Client: What is the target?

Consultant: A FimD/PapC C-terminal domain-containing protein from Enterobacter agglomerans, possibly just one domain of it.

Client: My binder is an antibody Fv, with each chain numbered sequentially.

Target: MPTAGAIIPVKFKIRVGAKAIITLLQPDSTKVPFGSVVRISSDSGNEGIVDNDGKVYMSGLPPEGNLTVIGKTQSLKCPYHLIKNDEAHGLNFFTAKCK

Starting design: VH: EVQLVESGGGLVQPKGSLKLSCAASGFTSSNDAGNWVRQAPGKGLEWVARIAGELENYATYYADSVKDRFTISRDDSQSMLYLQMNNLKTEDTAMYYCVRQIVIEGEGYVIDDGFYWGQGTLVTVSA VL: DIQMTQSTSSLSASLGDRVTISCRASQDVFQALNWYQQKPDGTVKVLIYYANRLQSGVPSRFSGSGSGTDYSLTISNLEQEDIATYFCQQVFRYPFTFGGGTKLEIK

The two are predicted to dock like this:
């Protein structure tokens, strides 16, 4: 009997784009709350969760665009532009102020 | 290239105070972050304090060992970083290094772009 | 606090060798890890920041690698001036802790 995984191909979603650790700030310069959901605005299926220090890991980032912090009553948009997003450097580290 | 020069170290008695300065030359930004790091004689390195840049509203952070005794501050018009040290203890004896984290700025965001160290200034706390 | 471990406290190597210095974090630091060189006179220079980014003005014989909890500094073609103590530091989460250092000697 074939094992369920031995012959059946498994498809993985591959995201092309930069990787980053991002510190997200609310408009008042305080950190976005722990547990907030963040999406790449151009790819709504690409999500991250904010940690207890306002940081989120994202992959598949376009060279520039917006992140969206999902809120209960309103969402925040957080602009960025990666000046040096070449894959040889791995993770990018930046801080974005949302509006 | 950013260069950093610390000053203000010296000999001080326990419970005394001292203010360290760090002068930066080269291009600096109000969004750079400043740090102090210390090394006690014969010991390893210990992070002491950080002051964030303007985008983060100059938020400050301290190691537990110095909290409520030390105050980090900055004067961007003079490209200066400071460490006010109060109620000094013998365990505060160390070489103190200024460390600056530089950024590339955009509209509403900053990207981390390197770290620079000064040469250090010696603080000795002795009765 | 994140503990940083440099399991080798002292290392001897010959001129021209390739040496690798290791650093392990007690939890993922997401490549927010720097490497520093402290010369015997106490001066400290940044070699590598954010795991693999070469600081401006540093010779290309220095390189950094790693991810997660395991990181390495590699020095190729070892030179006399590389006699120093090498420290790693995580800059991901406060307090920004250092490894204990690895002293490199030329035999």
């Amino acid at each position: 009997m074939p094992t369920a995984g031995a012959i059946i191909p498994v498809k993985f979603k591959i995201r092309v784009g930069a990787k980053a650790i991002i510190t997200l700030l609310q408009p008042d310069s305080t950190k976005v709350p722990f547990g907030s959901v963040v999406r790449i605005s151009s790819d709504s299926g690409n999500e991250g969760i904010v940690d207890n220090d306002g940081k989120v890991y994202m992959s598949g980032l376009p060279p520039e665009g917006n992140l969206t912090v999902i809120g209960k009553t309103q969402s925040l948009k957080c602009p960025y532009h990666l000046i040096k997003n070449d894959e040889a450097h791995g993770l990018n580290f930046f801080t974005a102020k949302c509006k | 290239e950013v260069q950093l020069v610390e000053s203000g170290g010296g000999l001080v008695q326990p419970k005394g105070s001292l203010k360290l300065s760090c002068a930066a030359s080269g291009f600096t930004s109000s969004n750079d972050a400043g740090n102090w790091v210390r090394q006690a004689p014969g010991k390893g390195l210990e992070w002491v304090a950080r002051i964030a840049g303007e985008l983060e509203n100059y938020a400050t952070y301290y190691a537990d060992s110095v909290k409520d005794r030390f105050t980090i501050s900055r004067d961007d018009s003079q490209s200066m970083l400071y460490l006010q040290m109060n109620n000094l203890k013998t365990e505060d004896t160390a070489m103190y290094y200024c460390v600056r984290q530089i950024v590339i700025e955009g509209e509403g965001y900053v990207i981390d772009d390197g770290f620079y160290w000064g040469q250090g200034t010696l603080v000795t706390v002795s009765a | 606090d994140i503990q940083m471990t440099q399991s080798t406290s002292s290392l001897s190597a010959s001129l021209g060798d390739r040496v690798t210095i290791s650093c392990r974090a007690s939890q993922d630091v997401f490549q927010a890890l720097n490497w520093y060189q402290q010369k015997p006179d106490g001066t400290v220079k940044v070699l590598i920041y954010y795991a693999n980014r070469l600081q401006s003005g540093v010779p290309s014989r220095f390189s950094g690698s790693g991810s997660g909890t395991d990181y390495s500094l590699t020095i190729s073609n070892l030179e006399q001036e590389d006699i120093a103590t090498y420290f790693c530091q995580q800059v991901f989460r406060y307090p920004f802790t250092f490894g204990g250092g690895t002293k490199l000697e030329i035999k």

Where does it sit?

Consultant: Heavy CDR-H3 pairs backbone to backbone with the target strand at F93, T95 and K97, while the light chain covers target I21, L91 and F93. All structures and outcomes here are a model's predictions, plausible but untested. Each step is compared with the reference, the best design so far.

Client: Heavy L55 touches target L25, T95 and K97, and its backbone bonds to S29. What does L55I do to the complex?

Consultant: Strengthens it, by prediction, making this the reference. Isoleucine keeps L25, K97 and the S29 bond. Its branching may fit better, though no added contact explains the gain.

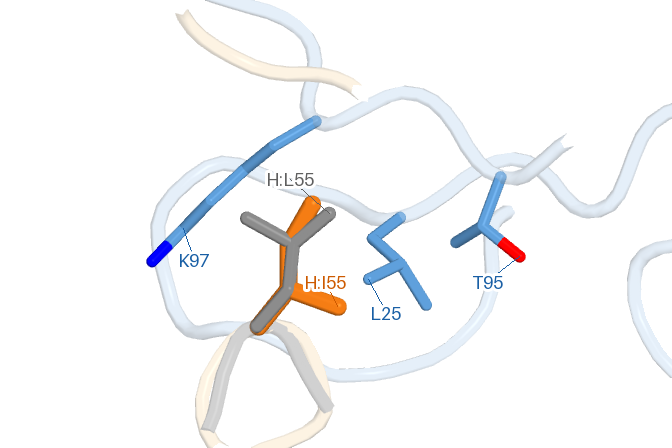
Heavy L55I beside target L25, T95 and K97, with the old side chain gray, the new orange and the target blue. Throughout, dashed lines are the polar contacts of just the one model drawn; the discussion ignores those that don't recur across predictions.

Client: Heavy E56 rests on target L25, light F30 on I21. Up, down or flat after heavy E56D/light F30V?

Consultant: Far down, computationally, with no reliable pose. Both side chains shorten and may lose their reach, but either could be responsible.

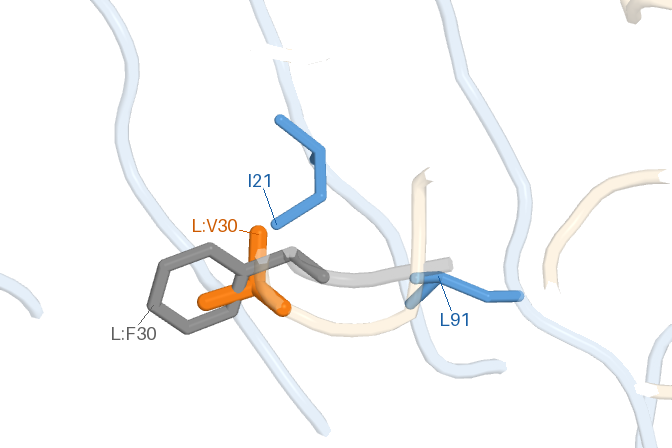
Light F30V near target I21 and L91.

Client: Light Y50 lies against target F93. Might Y50W make a weaker binder?

Consultant: Yes, much weaker in the model. Tryptophan still meets F93, so its larger ring may fit awkwardly.

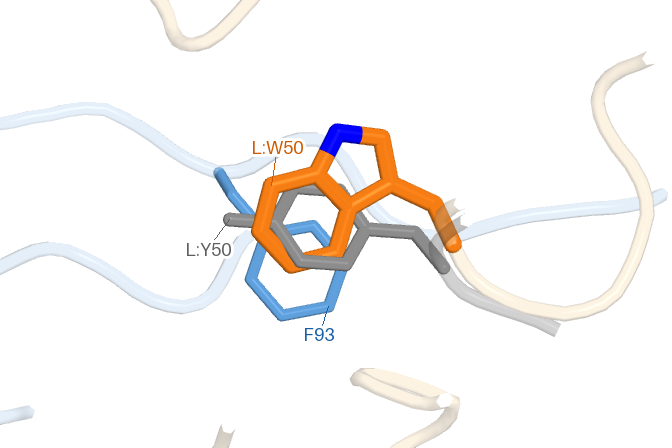
Light Y50W beside target F93.

Client: Heavy I111 contacts target L82, I83 and F94. How does heavy I111L/light Y50F, the latter again at target F93, affect strength?

Consultant: Nothing notable is predicted, so the reference stays. Leucine keeps only F94, while phenylalanine holds F93. Heavy I104 and D113 reach target K84, and light F92 reaches I21, perhaps compensating. The tyrosine hydroxyl looks dispensable.

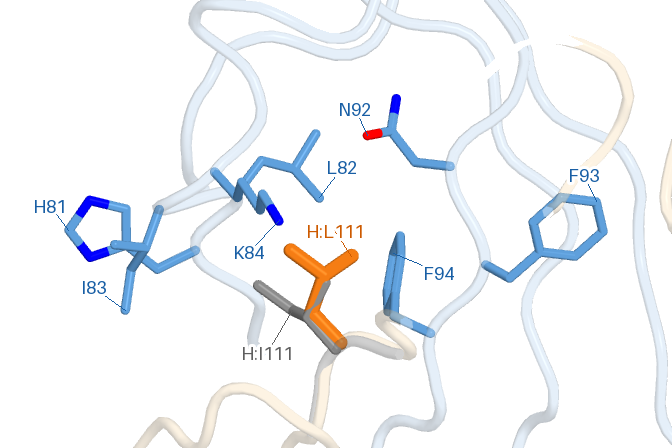
Heavy I111L near target L82, I83 and F94.

Client: Light N52 grazes target H89, and light F92 leans on K55. Which way does N52H/F92Q go?

Consultant: Flat, as modelled. Histidine settles against H89 and glutamine's backbone bonds to K55, but heavy I104 leaves target I83 and light R93 loses its salt bridge to D51. These may cancel.

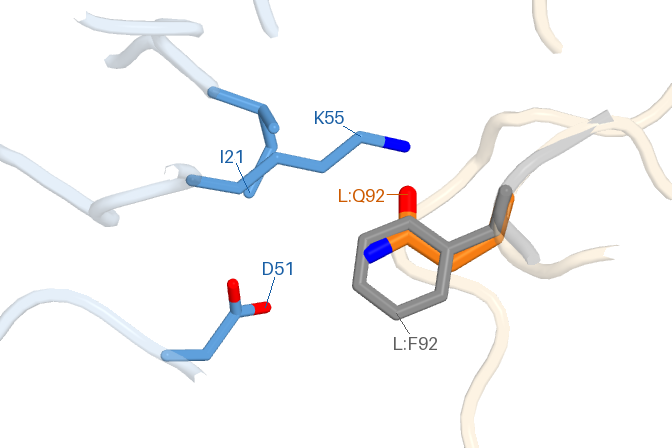
Light F92Q near target I21, D51 and K55.

Client: Heavy G108 shares a backbone bond with target K97, and light Q31 touches L91. Does heavy G108R/light Q31Y weaken binding?

Consultant: Yes, it is predicted weaker. Tyrosine keeps L91. Arginine keeps the bond, adds others to the K97 and C98 backbone, and contacts P79, K97 and K99. Positive charge beside lysines may cost more than that earns, though neither change is isolated.

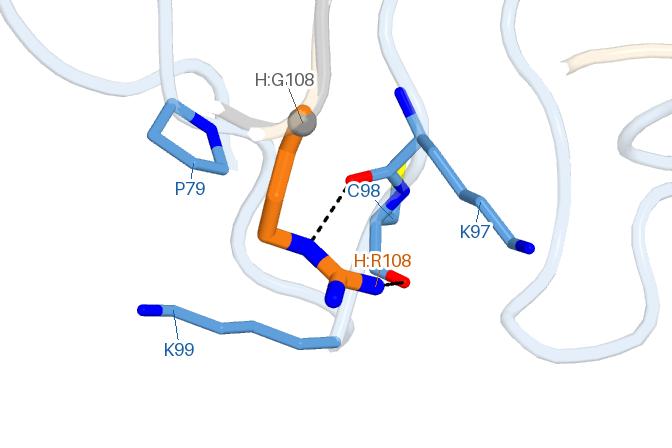
Heavy G108R near target P79, K97, C98 and K99.

Client: What does heavy I111M do, replacing the isoleucine against target L82, I83 and F94?

Consultant: Little to computed strength. Methionine trades I83 for N92, and heavy I104 and D113 again reach target K84. This spot seems to accept different hydrophobic shapes.

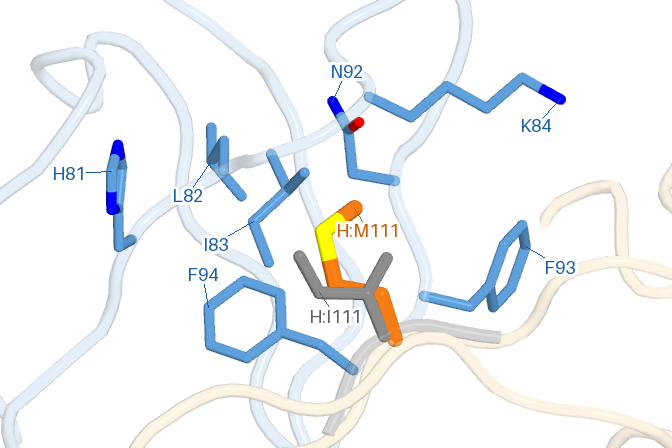
Heavy I111M near target L82, I83, N92 and F94.

Client: Heavy I104 shares target I83 with heavy I111. Up, down or flat for I104W/I111L?

Consultant: Flat by prediction. Both keep their partners, and heavy V110 now touches target T95. The larger ring apparently finds nothing extra to cover.

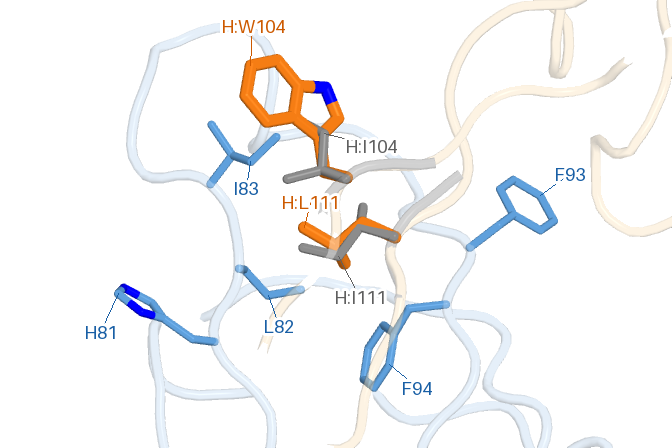
Heavy I104W/I111L near target L82, I83 and F94.

Client: Heavy V110 and D112 make backbone bonds to target T95 and F93, with D112 also resting against F93. Is V110T/D112N weaker?

Consultant: Stronger, in the prediction, and it becomes the reference. Those contacts persist, and light F92 picks up target I21. Removing charge beside an aromatic ring may help, as may threonine's polarity; their shares are unknown.

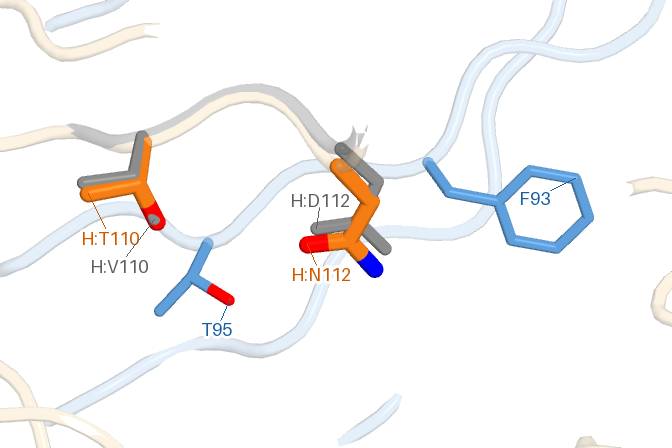
Heavy V110T/D112N beside target F93 and T95.

Client: Heavy Y109 covers target Y80, H81 and A96, bonding to the H81 backbone; light F30 touches I21. What does heavy Y109V/light F30K do?

Consultant: Greatly weakens the modelled complex. Valine gains F94 but loses H81 and its bond. Lysine still meets I21, while light F92 leaves it. Losing either aromatic ring could be the cause.

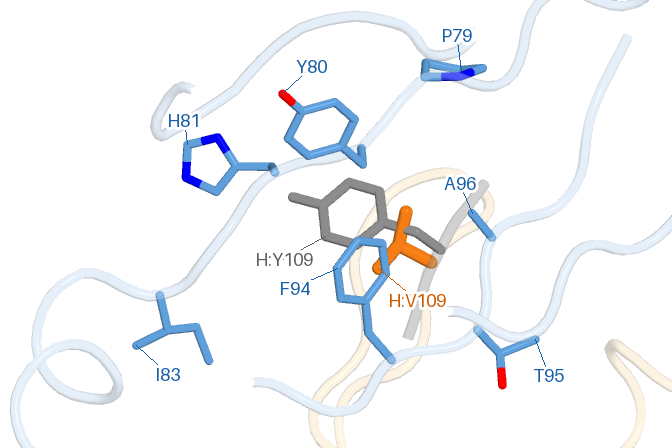
Heavy Y109V near target Y80, H81, F94 and A96.

Client: Heavy G108 pairs with target K97, and light F92 contacts I21 and K55. Where does binding go after heavy G108W/light F92W?

Consultant: Sharply down, by prediction. The heavy tryptophan adds contact with P79, K97 and K99, the light one a backbone bond to K55. Yet heavy I55 loses target T95 and light F30 loses I21, suggesting that bulk displaces other contacts.

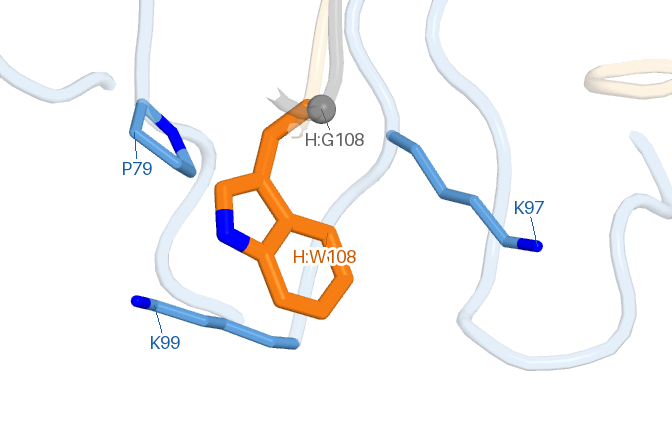
Heavy G108W near target P79, K97 and K99.

Client: Heavy I55 sits against target L25, T95 and K97, and heavy E107 just brushes P79. Would I55N/E107L bind more weakly?

Consultant: Far more weakly, the model suggests, and no dependable pose emerges. Losing hydrophobic cover on L25 is a plausible cause, but E107L could contribute.

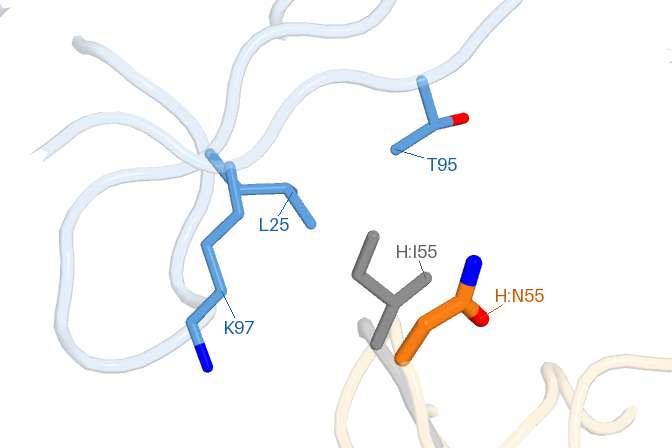
Heavy I55N laid onto the earlier design's pose, near target L25, T95 and K97.

Client: Heavy N112 touches target F93 and bonds to its backbone. How does N112E affect the complex?

Consultant: Weakens it, computationally, though both contacts survive. Negative charge may be unwelcome here, consistent with the earlier gain when aspartate was replaced. Extra length could also matter.

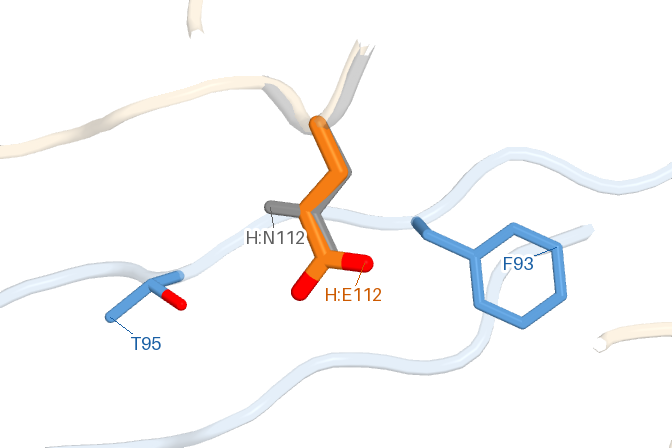
Heavy N112E near target F93 and T95.

Client: Heavy D113 has no lasting target contact, and light F30 touches target I21. Up, down or flat with heavy D113R/light F30W?

Consultant: Up, as predicted binding goes, giving a new reference. Arginine forms a salt bridge with target D86, and tryptophan spans I21, Y57 and L91. Charge pairing and broader hydrophobic cover could both help.

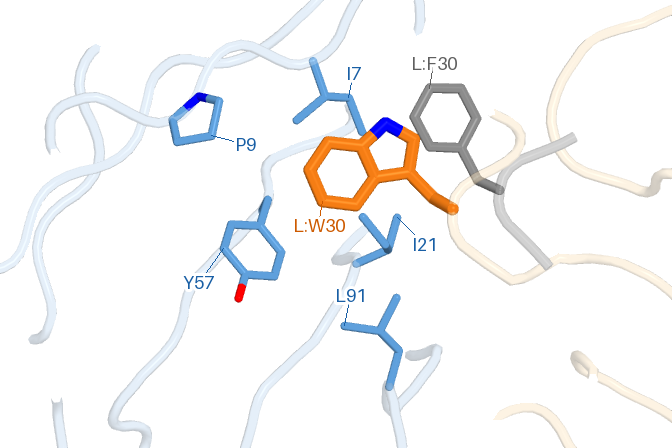
Light F30W near target I21, Y57 and L91.

Client: Light W30 covers those three, and light Q31 also meets target L91. Is W30F/Q31F a weaker binder?

Consultant: Yes, predicted far weaker. Light F30 keeps only I21, while F31 touches H89 and L91. Light N52 gains a bond to target H89, but light R53 loses its bond to L91. Reduced cover and crowding are both plausible.

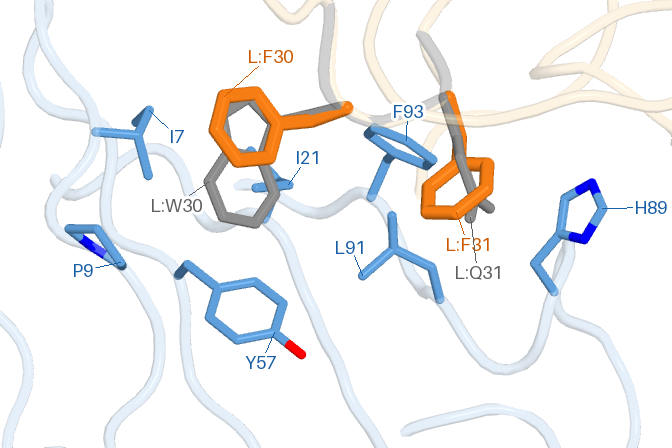
Light W30F/Q31F near target I21, Y57, H89 and L91.

Client: Light R53 bonds to the target L91 backbone, and light W30 spans I21, Y57 and L91. What does W30Y/R53K do?

Consultant: Lowers the computed strength. Lysine keeps the bond, but tyrosine reaches only I21. That points to the smaller ring, without clearing R53K.

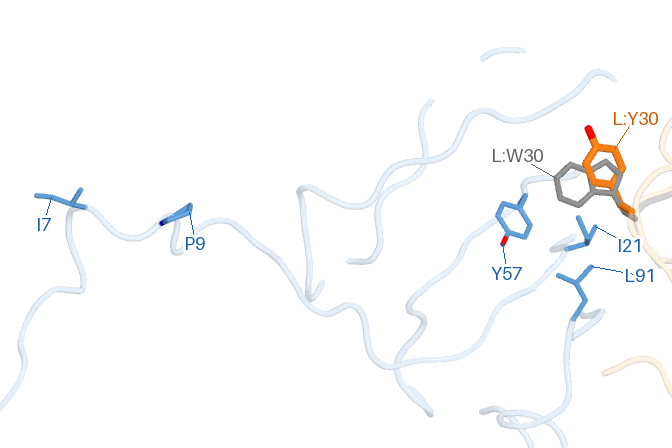
Light W30Y near target I21, Y57 and L91.

Client: Light A32 sits against target F93. Which way does A32L move binding?

Consultant: Far down in the model. Leucine still touches F93, but heavy N112 stops resting on it and heavy I111 loses target L82. The extra bulk probably pushes CDR-H3 aside.

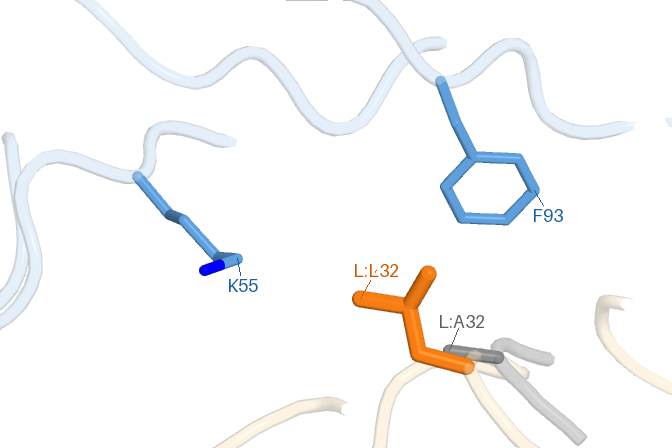
Light A32L near target K55 and F93.

Client: Which design comes out best?

Consultant: The one carrying heavy L55I/V110T/D112N/D113R and light F30W. It is predicted to bind far better than the start, with a confidently modelled interface.

Its sequence: VH: EVQLVESGGGLVQPKGSLKLSCAASGFTSSNDAGNWVRQAPGKGLEWVARIAGEIENYATYYADSVKDRFTISRDDSQSMLYLQMNNLKTEDTAMYYCVRQIVIEGEGYTINRGFYWGQGTLVTVSA VL: DIQMTQSTSSLSASLGDRVTISCRASQDVWQALNWYQQKPDGTVKVLIYYANRLQSGVPSRFSGSGSGTDYSLTISNLEQEDIATYFCQQVFRYPFTFGGGTKLEIK

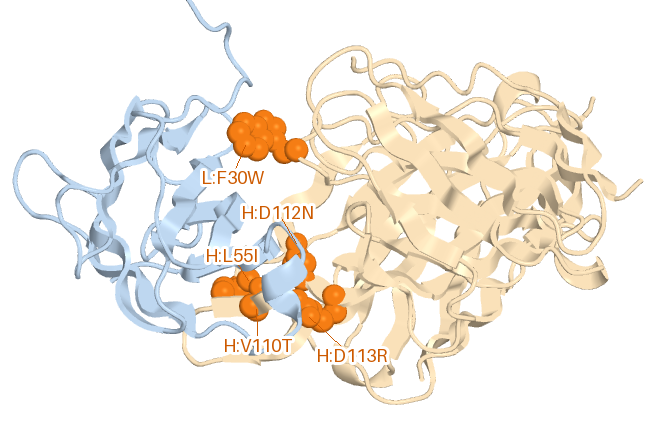
The final complex, target pale blue and binder pale orange, with changed side chains as orange spheres.

Client: So what does this target want?

Consultant: The predictions favor heavy 108, 110 and 112 pairing with the backbone of target K97, T95 and F93, using glycine, threonine and neutral asparagine. Around them, they favor heavy I55 on target L25, heavy Y109 on Y80 and H81, and a hydrophobic heavy 111 on F94. Light W30 across target I21, Y57 and L91 and heavy R113 facing D86 also look useful, although they arrive together.

The clearest things to avoid are extra bulk at light 32 or 50, both against target F93, and glutamate at heavy 112. Paired changes also caution against large residues at heavy 108, rings at light 31, smaller residues at light 30 or heavy 109, and a polar heavy 55.